The target, a CYTH domain-containing protein from Caulobacteraceae: MAASSHREIERKFLVRHDGWRAQVVGEPVVMRAGYVSRRKEASIRVRFEGEAAILTLKGQAIDPEGRERPEFNIPIPADQGAAILESGMVDGGVIRKTRYRVQVGESLFEVDEFEHPRAGLVLAEIELPSADADFERPDWLGEEVTADGRYSNAMIAGEA

The starting design, a 71-residue minibinder: MAEEEDEDEEERDEDEEFRRREGNIAIIKELLRILLQIIEANKDDDGDEPEDLAMLLKAIIILLEAFAKAQ

Predicted complex (target, then binder):
Amino acid sequence: MAASSHREIERKFLVRHDGWRAQVVGEPVVMRAGYVSRRKEASIRVRFEGEAAILTLKGQAIDPEGRERPEFNIPIPADQGAAILESGMVDGGVIRKTRYRVQVGESLFEVDEFEHPRAGLVLAEIELPSADADFERPDWLGEEVTADGRYSNAMIAGEA
Amino acid sequence: MAEEEDEDEEERDEDEEFRRREGNIAIIKELLRILLQIIEANKDDDGDEPEDLAMLLKAIIILLEAFAKAQ
């Protein structure tokens, strides 16, 4: 089983209003995620994307603006993912959220609507080919929170 | 009767703890095996991403700490 890409470049934003719903493409994906480690230097997460389980390892951001970090994504058998989420090794709780793909011109945002914890929280993310890549900025896109730890999934999992 | 009931609860608790521990051992073995596969796949890495190896080594340490806490 080979690991997928080991570098992630993304930016994260608050959402000012629900105008993004008109730009959704495809089917939303229900996600459940739990952390074996929530540490910034090496987070270890199991996430179900629908029925598919993924083990994710993320390291510290390598840039001062928090946009780029090492990341390994490893598909794992669903029964192993479930066993990990039910184990005593999970730190914090299990996040439940729905991810929507939102197409704005040539920019594809991932808009996450949280069910638990932080019911009603909506965050927009965009993965970029480089840290300074341009992207469309629709009027529903709010303050950038890429480097704000309060909106990291690892910190939010600690609230569950 | 109460003493006998207390002993049965203690034996049941010890059996549940043993099963939980065995489950945690199986999980940590699998996670460590996956990390070793990632390291092996990257041992002939081009050498310009030392932060990847550092992150993998930290993940191993963190997994061992989580395993110890779950015992």

The site was a largely hydrophobic face formed by target strand residues I44, L55, L57, F72 and I74, flanked by I84, M89 and the charged R7, R39 and E41. The binder laid two helices across it. All structures and binding outcomes were computed, not measured. Each mutant was compared with its parent, the best design up to then.

## Mutant 1

The changes were E to Y at position 49, A to R at 59 and A to V at 70. E49 had grazed target R7, A59 had rested on target I44, and A70 had brushed target G88 and M89. The mutant was predicted to engage the target less tightly than the parent, with no reliable placement. Arginine may have been too large and polar beside I44.

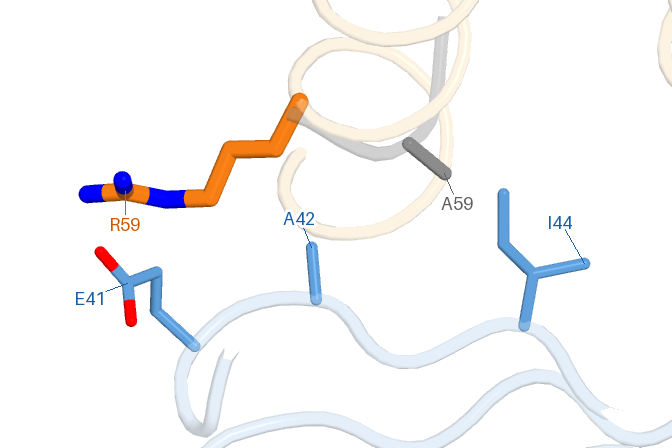
A to R at position 59 near target E41, A42 and I44, with the old side chain gray, the new one orange and target residues blue. Throughout, dashed lines are the polar contacts of just the one model drawn; only those that persist from model to model count as bonds in the text.

## Mutant 2

N became I at position 42, and L became Q at 63. N42 had skimmed target F72, and L63 had lain against target I44. The modeled complex was destabilized, and its arrangement uncertain. An amide probably suited I44 less than leucine did.

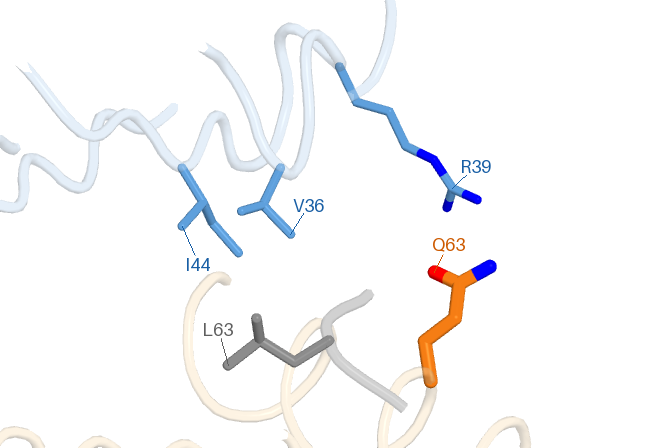
L to Q at position 63, overlaid on the parent's pose, with target V36, R39 and I44.

## Mutant 3

L to I at position 31 accompanied E to Q at 51. L31 had touched target L55, and E51 had formed a salt bridge with target R7. Predicted binding was lower, without a dependable pose. Isoleucine branches close to the backbone and may have fitted less well.

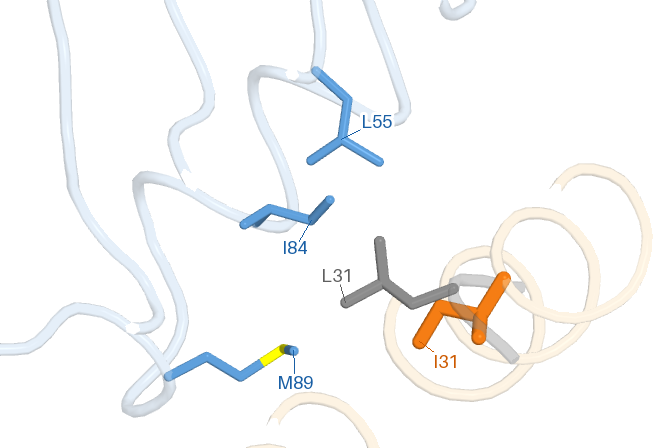
L to I at position 31 with target L55, I84 and M89.

## Mutant 4

The changes were I to M at both positions 28 and 62. I28 had grazed target M89, while I62 had nestled among target S37, R39, A42 and I44. The mutant was predicted to bind less favorably than the parent and could not be placed with confidence. Flexible methionine perhaps filled the niche at 62 less snugly.

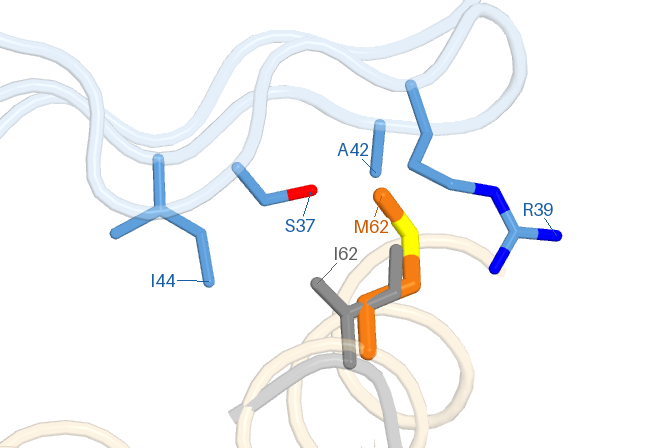
I to M at position 62 with target S37, R39, A42 and I44.

## Mutant 5

D became T at position 6, E became H at 51, and K became W at 58. D6 had no lasting target contact, E51 paired with target R7, and K58 lay against target E41. Here the changes raised predicted binding, and the mutant became the parent.

T6 remained clear of the target, H51 met target I62, and W58 lightly touched target R39 and A42. Binder M55 gained contact with target A42 and G59. Broader packing may have outweighed the lost salt bridge, though no single change could be credited.

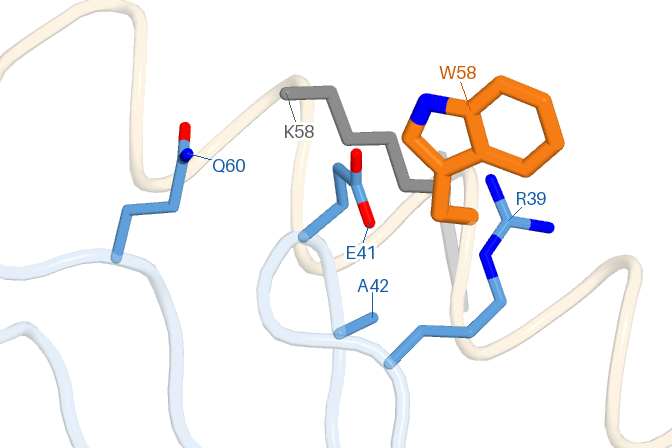
K to W at position 58 with target R39, E41, A42 and Q60.

## Mutant 6

The changes were A to K at position 54 and M to L at 55. A54 had no regular partner, whereas M55 sat among target A42, L57, K58, G59, P70 and F72. The mutant was predicted to engage the target far more tightly, and it became the parent.

K54 hydrogen-bonded to target Q60, and binder L55 kept methionine's neighbors. The binder shifted, bringing its N24 against target M89 and its I27 against target I84 and M89. Lysine's reach and leucine's lower flexibility may both have helped.

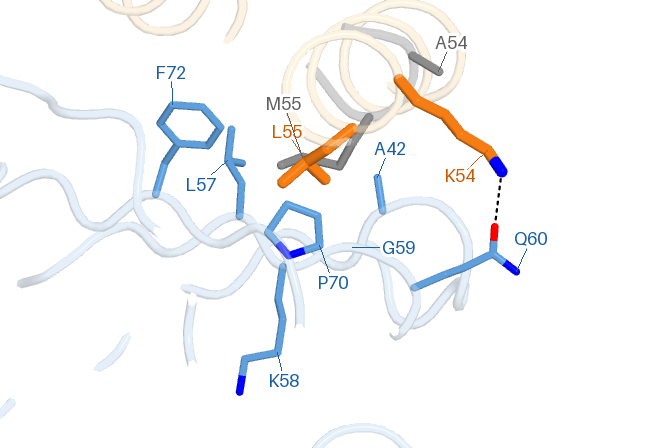
M to L at position 55 and A to K at 54, with target A42, L57, Q60, P70 and F72.

## Mutant 7

I to V at position 38 accompanied A to K at 66. I38 had contacted target A3, F72 and I74, and A66 had brushed target M89. The modeled complex was about as stable as before, so the parent stayed. In a shifted pose, V38 kept only F72, while K66 touched target V36 and M89 and hydrogen-bonded to the V36 backbone. Gains and losses possibly canceled.

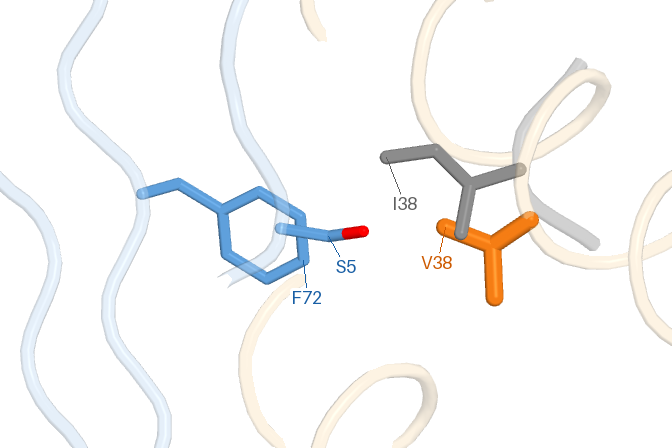
I to V at position 38 with target S5 and F72, the parent overlaid on the new pose.

## Mutant 8

E became V at position 30, E became K at 49, and L became V at 63. E30 had hydrogen-bonded to target Q80, E49 had formed a salt bridge with target R7, and L63 had covered target I44. Predicted binding was much lower.

The binder moved, and V30 met target L55 and I74. K49 lost R7, as expected of like charges, and the shorter V63 scarcely reached I44. Any of these lost interactions could have mattered.

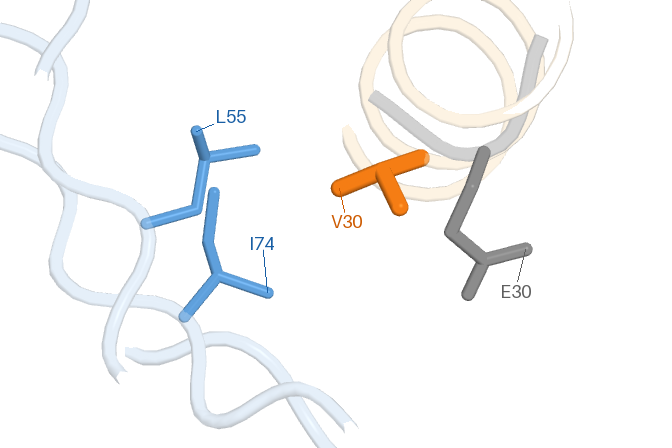
E to V at position 30 with target L55 and I74, the parent overlaid on the new pose.

## Mutant 9

The changes were I to M at position 27 and W to N at 58. I27 had leaned on target I84 and M89, and W58 on target E41. The mutant was computed to bind far less favorably. M27 exchanged M89 for target L55, N58 still touched E41, and the displaced binder lost its E30 hydrogen bond to target Q80. Poorer seating of the first helix may have been responsible.

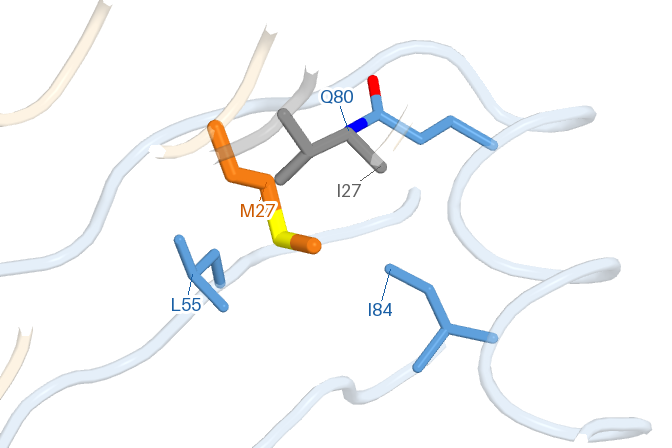
I to M at position 27 with target L55, Q80 and I84, the parent overlaid on the new pose.

## Mutant 10

R became Q at position 33, A became F at 41, and I became K at 62. R33 had no persistent contact, A41 had skimmed target A3, and I62 had adjoined target S37, R39 and A42. Here the changes sharply lowered predicted binding and left the pose unresolved. Like methionine earlier, lysine may have fitted poorly at 62, and it would also bring positive charge near R39.

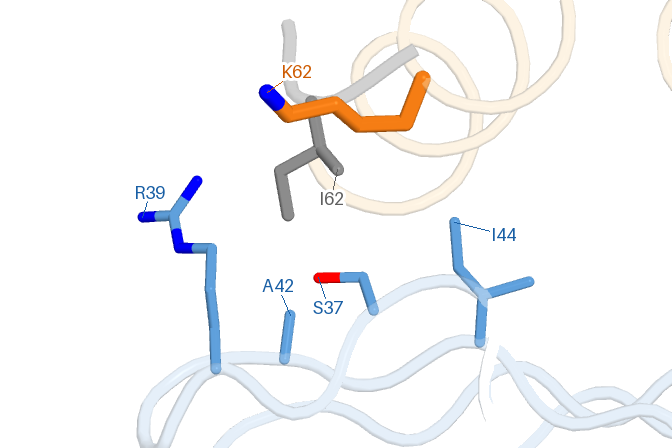
I to K at position 62 with target S37, R39, A42 and I44.

## Mutant 11

The changes were I to F at position 27, L to M at 31 and E to D at 49. I27 had touched target I84 and M89, L31 target V36 and L55, and E49 target R7. The mutant was predicted to engage the target less tightly. F27 kept its partners, D49 kept the salt bridge and added target S4, and M31 lost V36. These small differences did not clearly explain the decline.

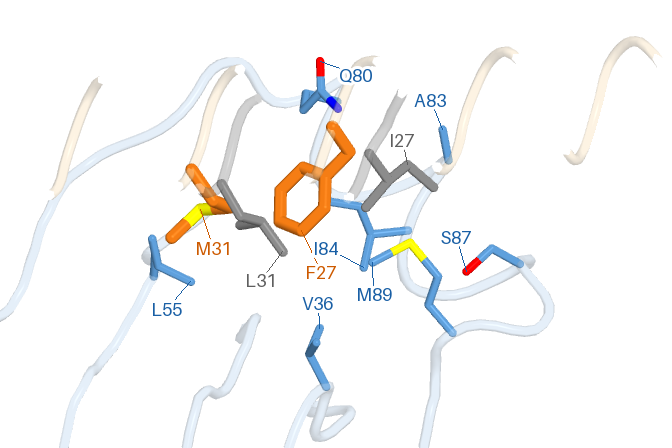
I to F at position 27 and L to M at 31, with target V36, L55, I84 and M89.

## Mutant 12

I became F at position 28, R became L at 33, and L became I at 55. I28 had met target M89, R33 had no fixed partner, and binder L55 had filled the pocket between target A42 and F72. The modeled complex was strongly destabilized. Neither F28 nor L33 held the target, and I55 lost A42, suggesting that shape mattered as well as hydrophobicity.

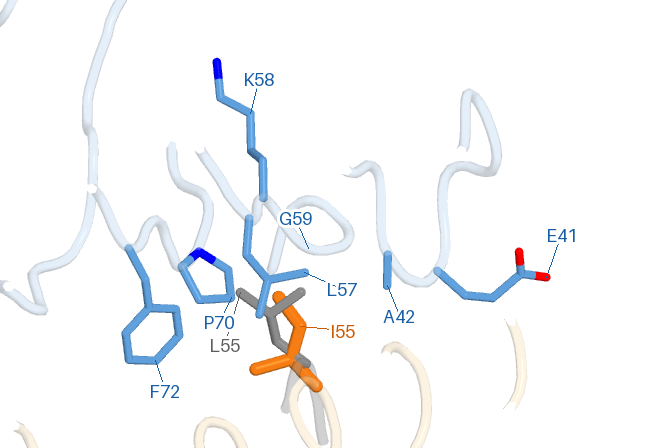
L to I at position 55 with target A42, L57, P70 and F72.

## Mutant 13

N to E at position 42 accompanied A to D at 66. N42 had hydrogen-bonded to the backbone of target S5, and A66 had grazed target M89. Predicted binding was much lower. The binder shifted, E42 lost contact, and D66 still only grazed M89. Glutamate lacks asparagine's hydrogen-bond donor, and aspartate probably suited its nonpolar neighbor poorly.

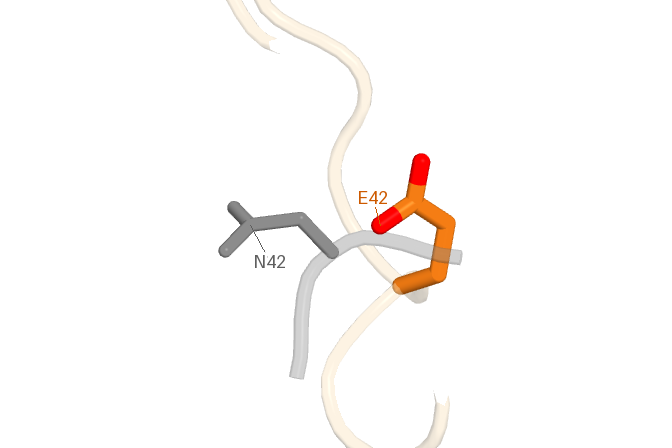
N to E at position 42, the parent overlaid on the new pose, with no target residue near enough to draw.

## Mutant 14

The changes were E to Y at position 49 and D to Y at 52. E49 had paired with target R7, and D52 had rested on target F72. The mutant was predicted to bind far less favorably.

Y49 found no partner. Y52 touched target S5, H6, P70 and F72 and hydrogen-bonded to the backbone of target H6 and R7, but the binder moved and its I27 left target I84 and M89. The local gains apparently failed to repay these losses.

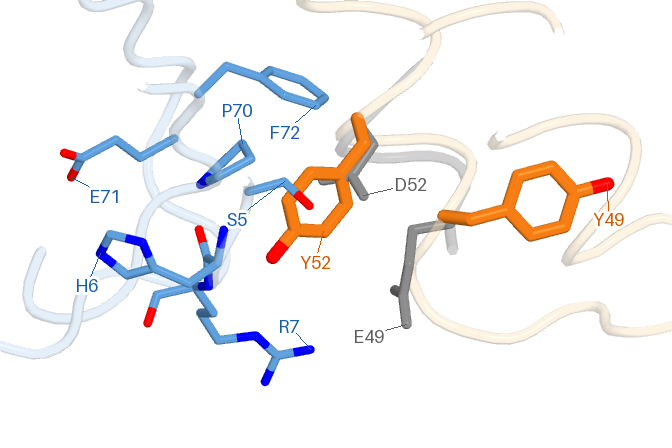
D to Y at position 52 and E to Y at 49, with target S5, H6, R7, P70 and F72.

## Mutant 15

Q became N at position 37, and D became T at 52. Q37 had brushed target M1, and D52 had contacted target F72. Here the changes lowered predicted binding. N37 lost contact, while T52 touched target H6 and F72. The pose shifted and binder I27 again left target I84 and M89, although a similar shift in mutant 7 had been tolerated, so the cause was unclear.

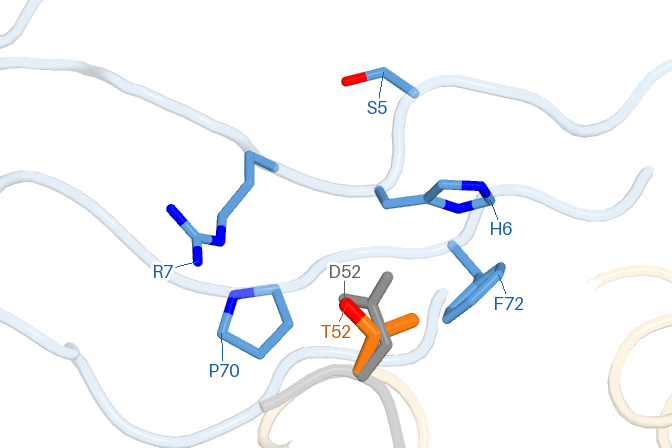
D to T at position 52 with target H6, R7, P70 and F72.

## Mutant 16

The changes were R to I at position 33 and L to F at 55. R33 had no stable contact, and binder L55 had occupied the pocket beside target L57, P70 and F72. The mutant was predicted to engage the target far less tightly, and no credible pose emerged. The aromatic ring may have been too bulky for that pocket.

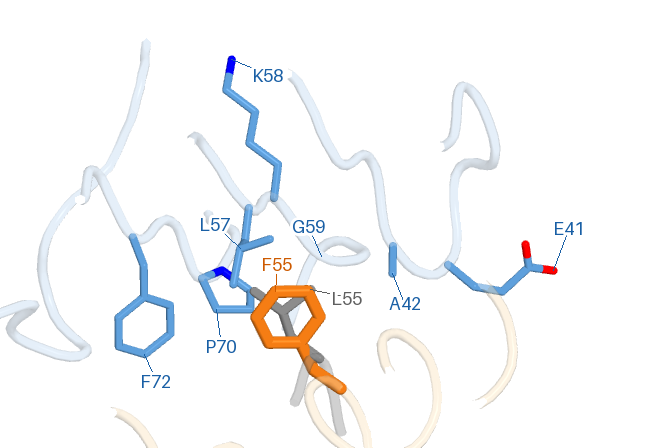
L to F at position 55 with target A42, L57, P70 and F72.

## What the target favored

The best design was mutant 6, carrying T6, H51, K54, L55 and W58. It was predicted to bind far better than the start, with a confidently modeled interface.

Its sequence: MAEEETEDEEERDEDEEFRRREGNIAIIKELLRILLQIIEANKDDDGDEPHDLKLLLWAIIILLEAFAKAQ

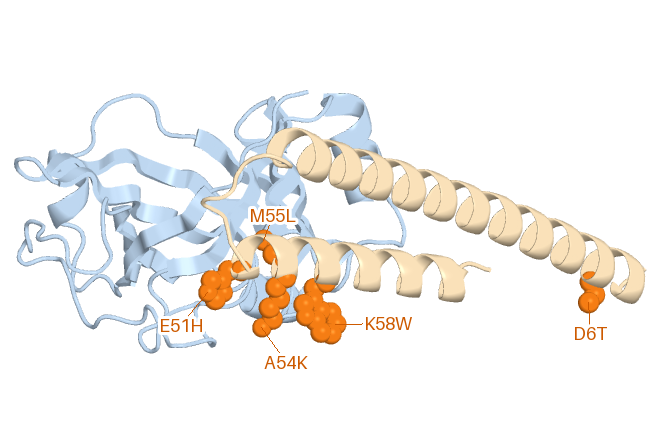
The whole final complex, with the target pale blue, the binder pale orange and the changed side chains as orange spheres.

The predictions favored an aliphatic core: leucine at binder position 55 between target A42 and F72, isoleucine at 62 beside target A42, and leucine at 63 on target I44. On the first helix, binder I27, L31, I34, L35 and I38 covered the surface from target M89 to F72.

Around that core they favored polar partners: binder E30 for target Q80, N42 for the target S5 backbone, K54 for target Q60, and the acidic E49 and E65 for target R7 and R39. Binder H51, D52 and W58 added packing at the rim.

Because changes came in groups, the cautions are inferences. The predictions disfavored isoleucine or phenylalanine at 55, long flexible chains at 62, smaller or polar residues at 63, and loss of the acid at 49. Extra contacts alone did not ensure better predicted binding, particularly when the binder lost its hold elsewhere.